Side-chain replacements in a nanobody directed at an HPr domain-containing protein

The target was an HPr domain-containing protein, represented by the sequence: MGSDESRYRCPLRIVNRLGLHARAAARFATAAGEYEAEVTVHFGGHSANGKSIMGLMMLAAGQGSDLELVIEGADAEQALESIQALVADGFGEAD

The starting nanobody, numbered sequentially along its chain, was: QVQLQESGGGLVQAGGSLRLSCAASGRTSSISAMGWFRQAPGKEREFVATISWSGGSTYYTDSVKGRFTISRDNAKNTVYLQMNSLKPDDTAVYYCAARIIEKGGPPEYLVKEYWGQGTQVTVSS

Co-folded model of the target and the binder:
């Protein structure tokens, strides 16, 4: 019993020119923070709490970086949908 | 596991409209979202719009808001992109994408993307 905890593992690609810099990291963390699910971001052998602006910035993920998103919790699918759209749109940045 | 077929592209004058369709076939019960991307010659593929499959929530890139509308027909496994007030800058190959959620082994789900072959949209001035 209790082995049905859902965890989503999703590749993400950074497409905006400045990458996961302060403004983008803030938007990522704000989007993730709307949900109860735990959000973890992996890049380059390191991981960050997806709700932590500083943690995300420390990944140093530039344009073209392939990240791995791990989301777990009751609203994980909704969080995944929101985060994937934001990242695919380059955090709303023109480049 | 999932095949995507776009249709509805073509040549249109600026200010005109087109409606793109994308039908999914194969193992479609795992679709969680569908959407559109586009790629102009010499440029990187860019996000256009997405729609969640169960809830119908939509997201648009800023440059198309108010002009493009994404919609879905779950019974036909088809997503649509109504493109109004077209501009020459909308010229691109438009790709349909489907987000698939698969079991990766308990307790994990793997999120995968499938892509269509693309349909050309050309907007002349």
């Amino acid at each position: 019993m209790g082995s049905d905890e859902s965890r989503y593992r999703c590749p993400l690609r950074i497409v905006n020119r400045l990458g996961l810099h302060a403004r983008a990291a803030a938007r990522f963390a704000t989007a993730a923070g709307e949900y109860e699910a735990e959000v973890t971001v992996h890049f380059g052998g390191h991981s960050a709490n997806g709700k932590s602006i500083m943690g995300l910035m420390m990944l140093a993920a530039g344009q073209g970086s392939d990240l791995e998103l791990v989301i777990e919790g009751a609203d994980a699918e909704q969080a995944l949908e929101s985060i994937q759209a934001l990242v695919a749109d380059g955090f709303g940045e023109a480049d | 596991q999932v095949q995507l077929q776009e249709s509805g592209g073509g040549l249109v004058q600026a200010g005109g409209s087109l409606r793109l369709s994308c039908a999914a076939s194969g193992r479609t019960s795992s679709i969680s979202a569908m959407g559109w991307f586009r790629q102009a010659p010499g440029k990187e593929r860019e996000f256009v719009a997405t729609i969640s499959w169960s809830g119908g929530s939509t997201y648009y890139t800023d440059s198309v808001k108010g002009r493009f509308t994404i919609s879905r027909d779950n019974a036909k496994n088809t997503v649509y992109l109504q493109m109004n007030s077209l501009k020459p800058d909308d010229t691109a190959v438009y790709y349909c994408a489907a987000r698939i959620i698969e079991k990766g082994g308990p307790p994990e789900y793997l999120v995968k993307e499938y892509w269509g072959q693309g349909t050309q949209v050309t907007v002349s001035s």

All structures were predicted, and every effect on binding was computed from them rather than measured.

The first variant combined S32R in CDR1 with E108K in CDR3, and its predicted binding was severely impaired. In the starting binder, S32 grazed target E77 and E81, while E108 formed salt bridges with target R7 and R9. The variant could not be placed reliably on the target. Repulsion between lysine and the arginines was a plausible cause, although S32R may have contributed. The starting design remained the parent.

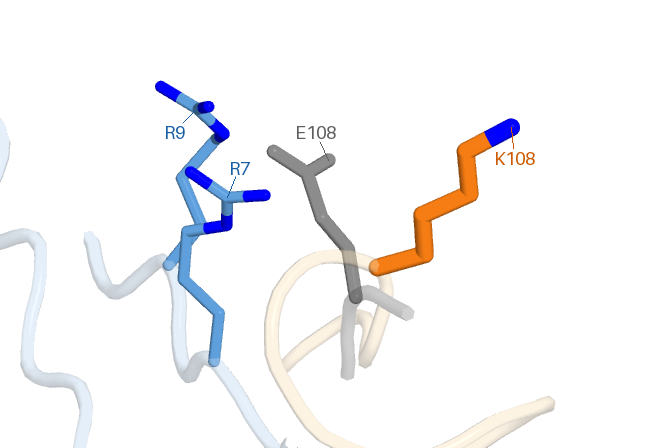
E108K laid onto the parent's pose near target R7 and R9, with the old side chain gray, the new one orange and target residues blue. Only one of the repeated predictions is pictured each time, with dashes for its possible hydrogen bonds; the text follows the consensus of the predictions, so the two can differ.

Modelled binding after S32F and L110W was far worse than that of the parent. Binder L110 had rested against target R9, and S32 had lain at the edge of the interface. No dependable complex emerged with large aromatic rings at these positions, so crowding at either site was only a possibility.

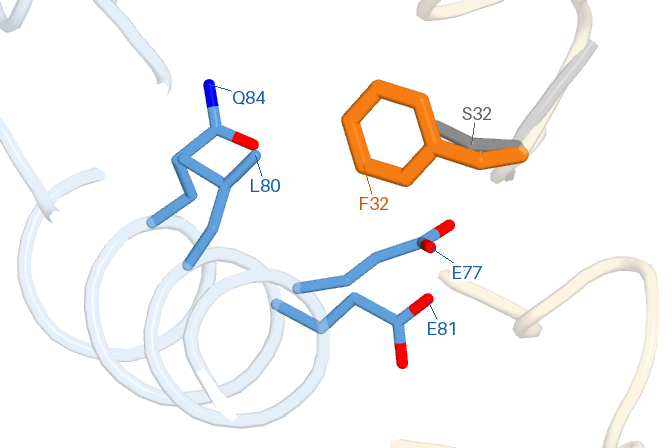
S32F laid onto the parent's pose, with target E77, L80, E81 and Q84.

L110Y alone was expected to improve binding. Like the leucine before it, the tyrosine packed against target R9. The partner was thus unchanged, but an aromatic face can interact favorably with the flat, charged end of an arginine, which may explain the gain. This variant became the parent.

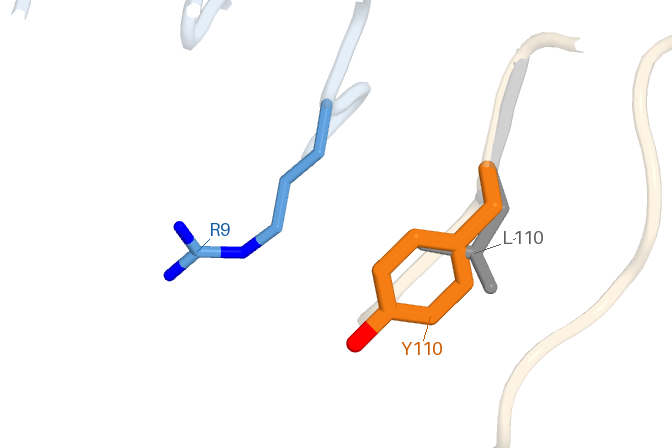
L110Y beside target R9.

The computed verdict on Y59D with R99Y was a large loss of binding. In CDR2, Y59 had covered target A85, L86 and D89 and hydrogen-bonded to D89. In CDR3, R99 had formed a salt bridge with target E81 and a hydrogen bond with Q84. The variant had no credible pose, perhaps because the replacements disturbed these helix contacts and brought a negative charge toward D89.

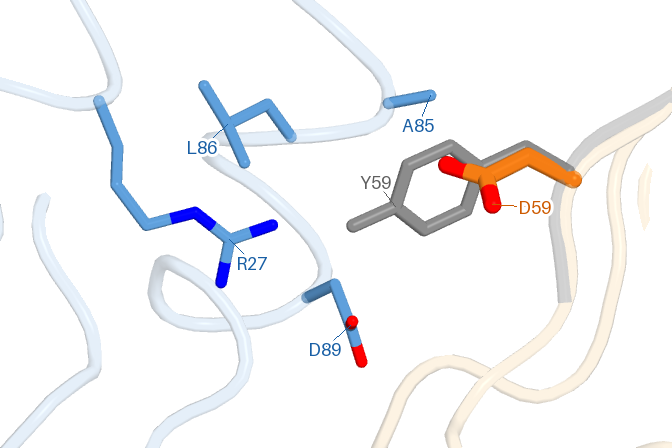
Y59D laid onto the parent's pose, with target R27, A85, L86 and D89.

When R99K and Y110R were introduced, the predicted complex was much weaker, and its geometry was uncertain. Lysine retained the charge of binder R99 but may not have reproduced its contacts with target E81 and Q84. Arginine at binder position 110 would also have set a like charge against target R9, where the tyrosine had packed.

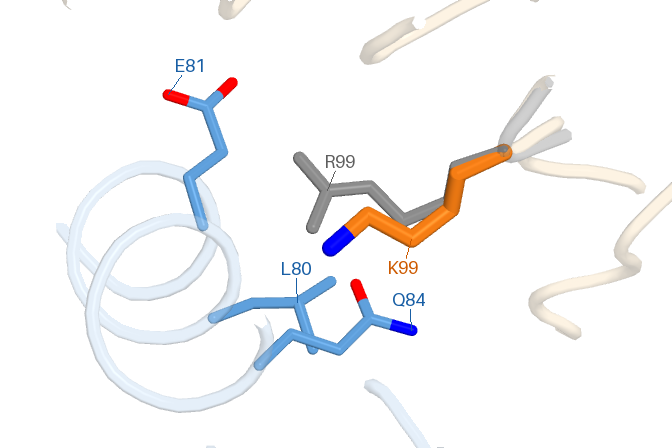
R99K laid onto the parent's pose, with target L80, E81 and Q84.

The S32D and Y110N variant was predicted to perform far worse than the parent. Without a reliable pose, the reasons could only be inferred. Aspartate would have approached the acidic target residues E77 and E81, which serine had only brushed, and asparagine offered target R9 less packing surface than tyrosine.

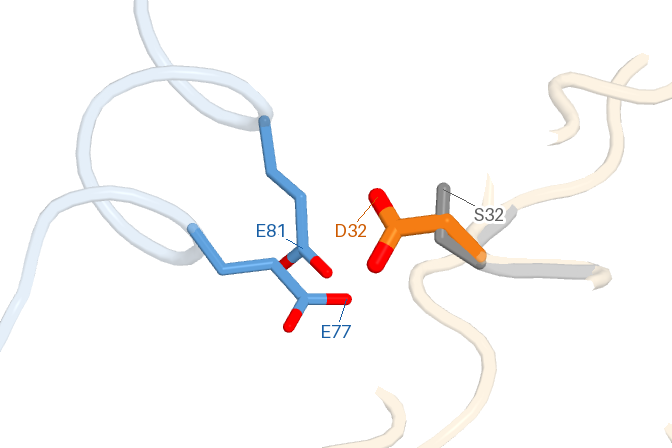
S32D laid onto the parent's pose, with target E77 and E81.

Under E108Y and Y109G, modelled binding was greatly impaired. Binder Y109 had packed against target S6 and Y8, while its backbone hydrogen-bonded to that of R7 and R9 in the same strand. Glycine removed the ring and probably loosened this pairing, and E108Y removed the charge that engaged those arginines. No trustworthy arrangement of the complex was found.

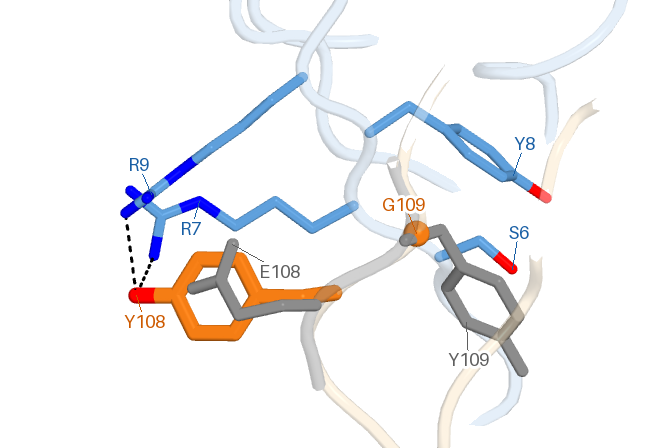
Y109G and E108Y beside target S6, R7, Y8 and R9.

Predicted binding after S52T and Y109W fell far below that of the parent. Binder T52 sat more closely against target E81 than serine had, and W109 kept the backbone pairing and the contact with target Y8. However, the contact with target S6 disappeared, the binder shifted, and its P107 lost a backbone hydrogen bond to target R7. Neither replacement could be blamed individually.

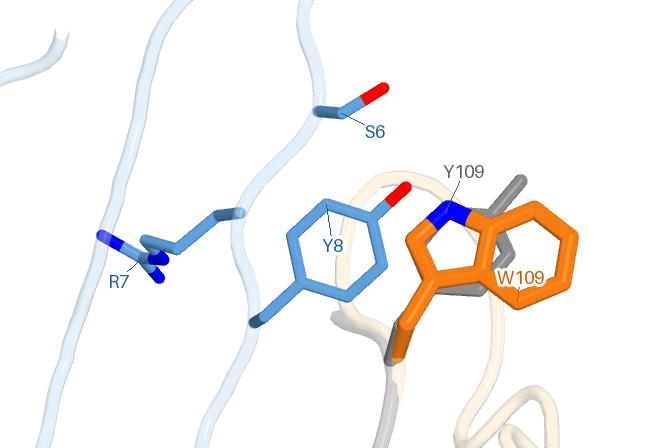
Y109W beside target S6, R7 and Y8.

Y109E by itself was expected to weaken binding sharply, and it left the binder without a well-defined pose. Glutamate can make the same backbone hydrogen bonds as tyrosine, so the result suggested that the side chain lying against target S6 and Y8 helped hold the strand pairing in place, a role poorly suited to a flexible acid.

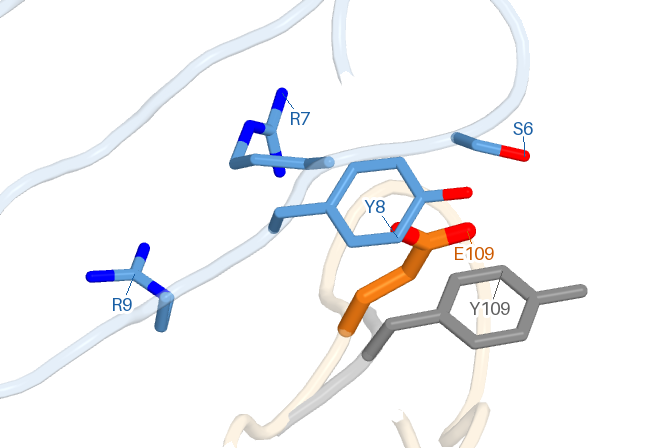
Y109E laid onto the parent's pose, with target S6, R7, Y8 and R9.

For I101L with E108D, the computed verdict was improved binding. Binder L101 kept the contacts of isoleucine with target Y8 and E77. The shorter D108 retained the salt bridges to target R7 and R9 but no longer packed against R7, which now met binder P107. The loop may have fitted the strand more closely, although the contributions were not separated. Both replacements joined L110Y in the parent.

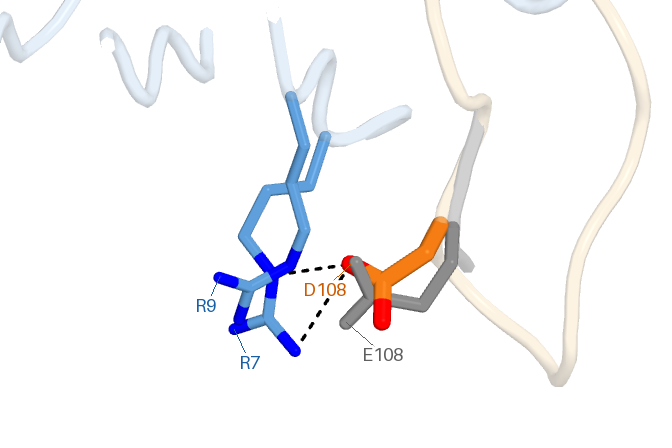
E108D beside target R7 and R9.

When T50W was introduced into CDR2, the modelled complex was weaker. Threonine had lightly touched target A85, and tryptophan made only a glancing contact with E81. Meanwhile, binder Y59 gained a contact with target S82 but lost its packing against L86 and D89 and its hydrogen bond to D89. The bulky ring appeared to have displaced a useful neighbor while adding little itself.

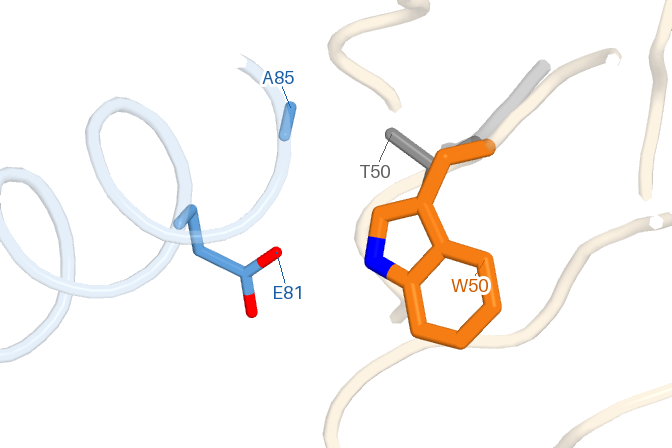
T50W beside target E81 and A85.

The D108Y variant performed far worse than the parent in the predictions. Tyrosine packed against target R7 and R9 but could not replace the salt bridges of aspartate. Charge therefore seemed to matter more than contact area at this position.

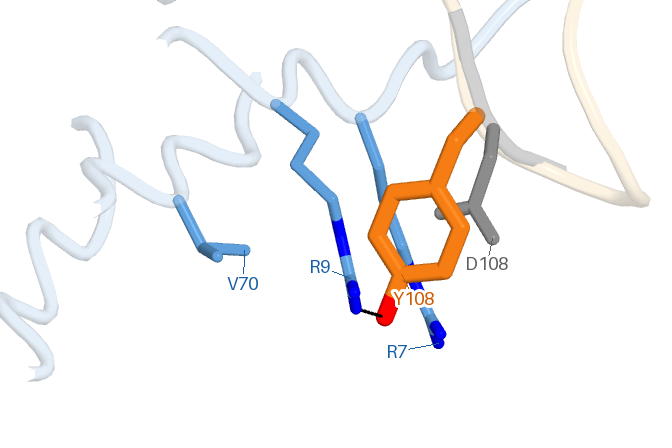
D108Y beside target R7, R9 and V70.

Predicted binding was essentially preserved under P107R. Arginine kept the backbone hydrogen bond to target R7, packed against D4 and E5, and hydrogen-bonded to the backbone of S3 and D4. Binder D108, however, lost its salt bridge with target R7, which may have offset these gains. The parent was unchanged.

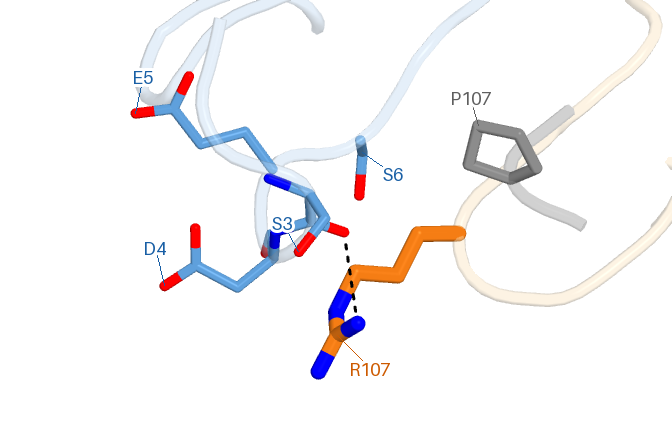
P107R beside target S3, D4, E5 and S6, with the parent laid onto the new pose.

With G104E and P107R together, computed binding was better than that of the parent. Binder G104 had made no steady contact, whereas E104 formed a salt bridge with target R9, which D108 relinquished. Binder R107 again engaged target D4 and E5, and Y110 gained a contact with target P11. Since P107R alone had been neutral, the gain pointed to G104E, at least in the presence of R107. Both were carried forward.

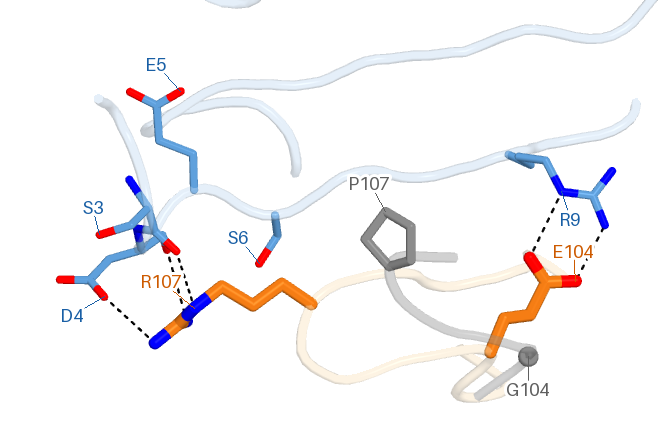
P107R and G104E beside target S3, D4, E5, S6 and R9, with the parent laid onto the new pose.

D108E with Y109W was expected to leave binding about as it was. Either acid at binder position 108 now only skimmed target R7, and W109 preserved the backbone pairing and the packing against target Y8. Tryptophan was thus tolerated in this setting, unlike in its earlier combination with S52T, but the variant was not retained.

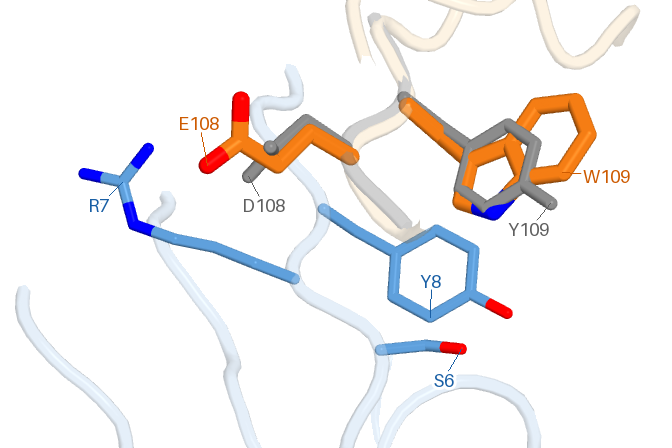
Y109W and D108E beside target S6, R7 and Y8.

The prediction for D108S with Y109V was worsened binding. Serine, like aspartate, scarcely reached target R7, and valine maintained the backbone pairing and the contact with target Y8. Binder R107, however, lost its hydrogen bond to the backbone of target D4. That loss, the missing charge or the smaller side chain at position 109 could each have contributed.

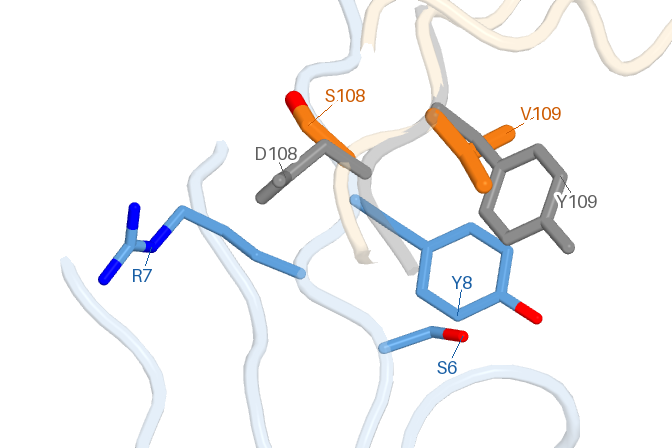
Y109V and D108S beside target S6, R7 and Y8.

When Y109V was instead introduced with R99F, the predicted complex was also weaker. Valine kept the contacts of tyrosine, while F99 lay against target Q84 without the hydrogen bond of arginine. Elsewhere, binder Y59 lost its hold on target D89, and binder E104 its salt bridge with target R9. New contacts from Y59 to target S82, and from R107 to target E5 and E72, apparently did not compensate.

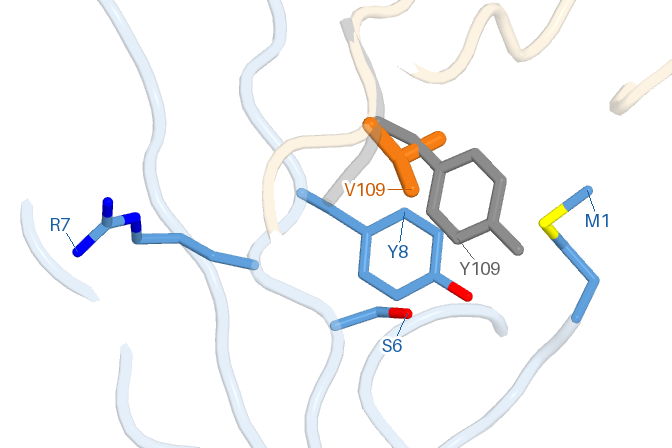
Y109V beside target M1, S6, R7 and Y8.

The S54R and L101I variant was computed to perform worse than the parent. Binder S54 had lacked a steady partner, whereas R54 formed a salt bridge with target E77. Isoleucine kept the contact with target Y8 and added one with E77. These apparent gains did not explain the result.

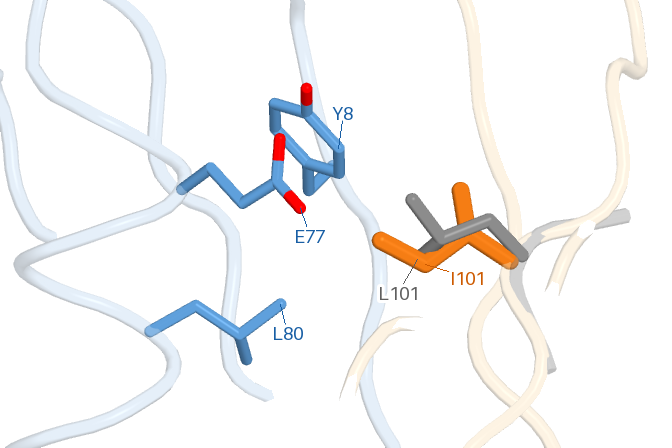
L101I beside target Y8, E77 and L80.

Under S54N and Y59D, predicted binding was strongly impaired. Binder position 54 still made no steady contact, while D59 retained only target A85, losing the packing against L86 and D89 and the hydrogen bond to D89. The contacts implicated Y59D, although it was never tested alone.

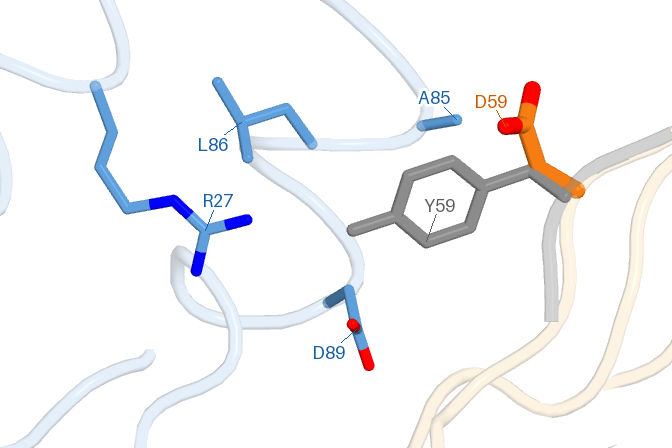
Y59D beside target R27, A85, L86 and D89.

The best design overall carried I101L, G104E, P107R, E108D and L110Y, and was predicted to bind far better than the starting nanobody, through a confidently modelled interface. Its sequence was: QVQLQESGGGLVQAGGSLRLSCAASGRTSSISAMGWFRQAPGKEREFVATISWSGGSTYYTDSVKGRFTISRDNAKNTVYLQMNSLKPDDTAVYYCAARILEKEGPRDYYVKEYWGQGTQVTVSS

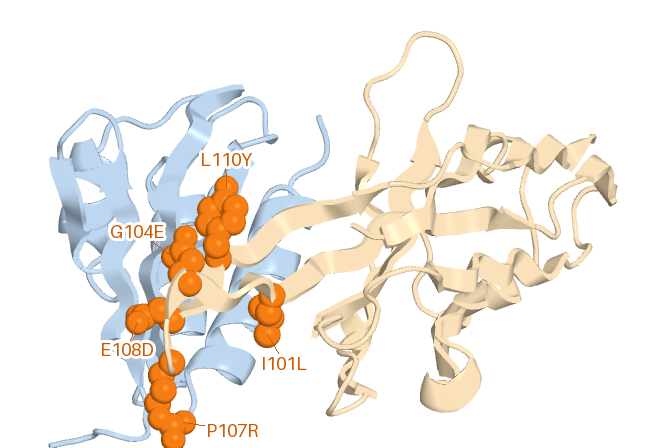
The final complex, with the target pale blue, the binder pale orange and the side chains that differ from the start as orange spheres.

Taken together, the predictions favored a CDR3 that paired with the target strand at R7 and R9 through the backbone of binder positions 107, 109 and 111. They favored an aromatic residue at 109 against target Y8, tyrosine at 110 against target R9 and P11, and acids at 104 and 108 near the target's arginines. Leucine at 101 and arginine at 107 suited this arrangement, although neither was shown to help alone. On the target helix, the favored design kept binder F37 and F47 against A88 and hydrogen bonds from binder Y59 and T61 to D89 and from R99 to Q84. Of these, only Y59 and R99 were varied.

The clearest things to avoid were glutamate at binder position 109, tyrosine in place of the acid at 108, and tryptophan at 50. With less certainty, because the replacements came in pairs, the predictions also disfavored replacing S32, Y59 or R99, shrinking the side chain at 109, or placing a positive charge at 108 or 110, opposite the target's arginines.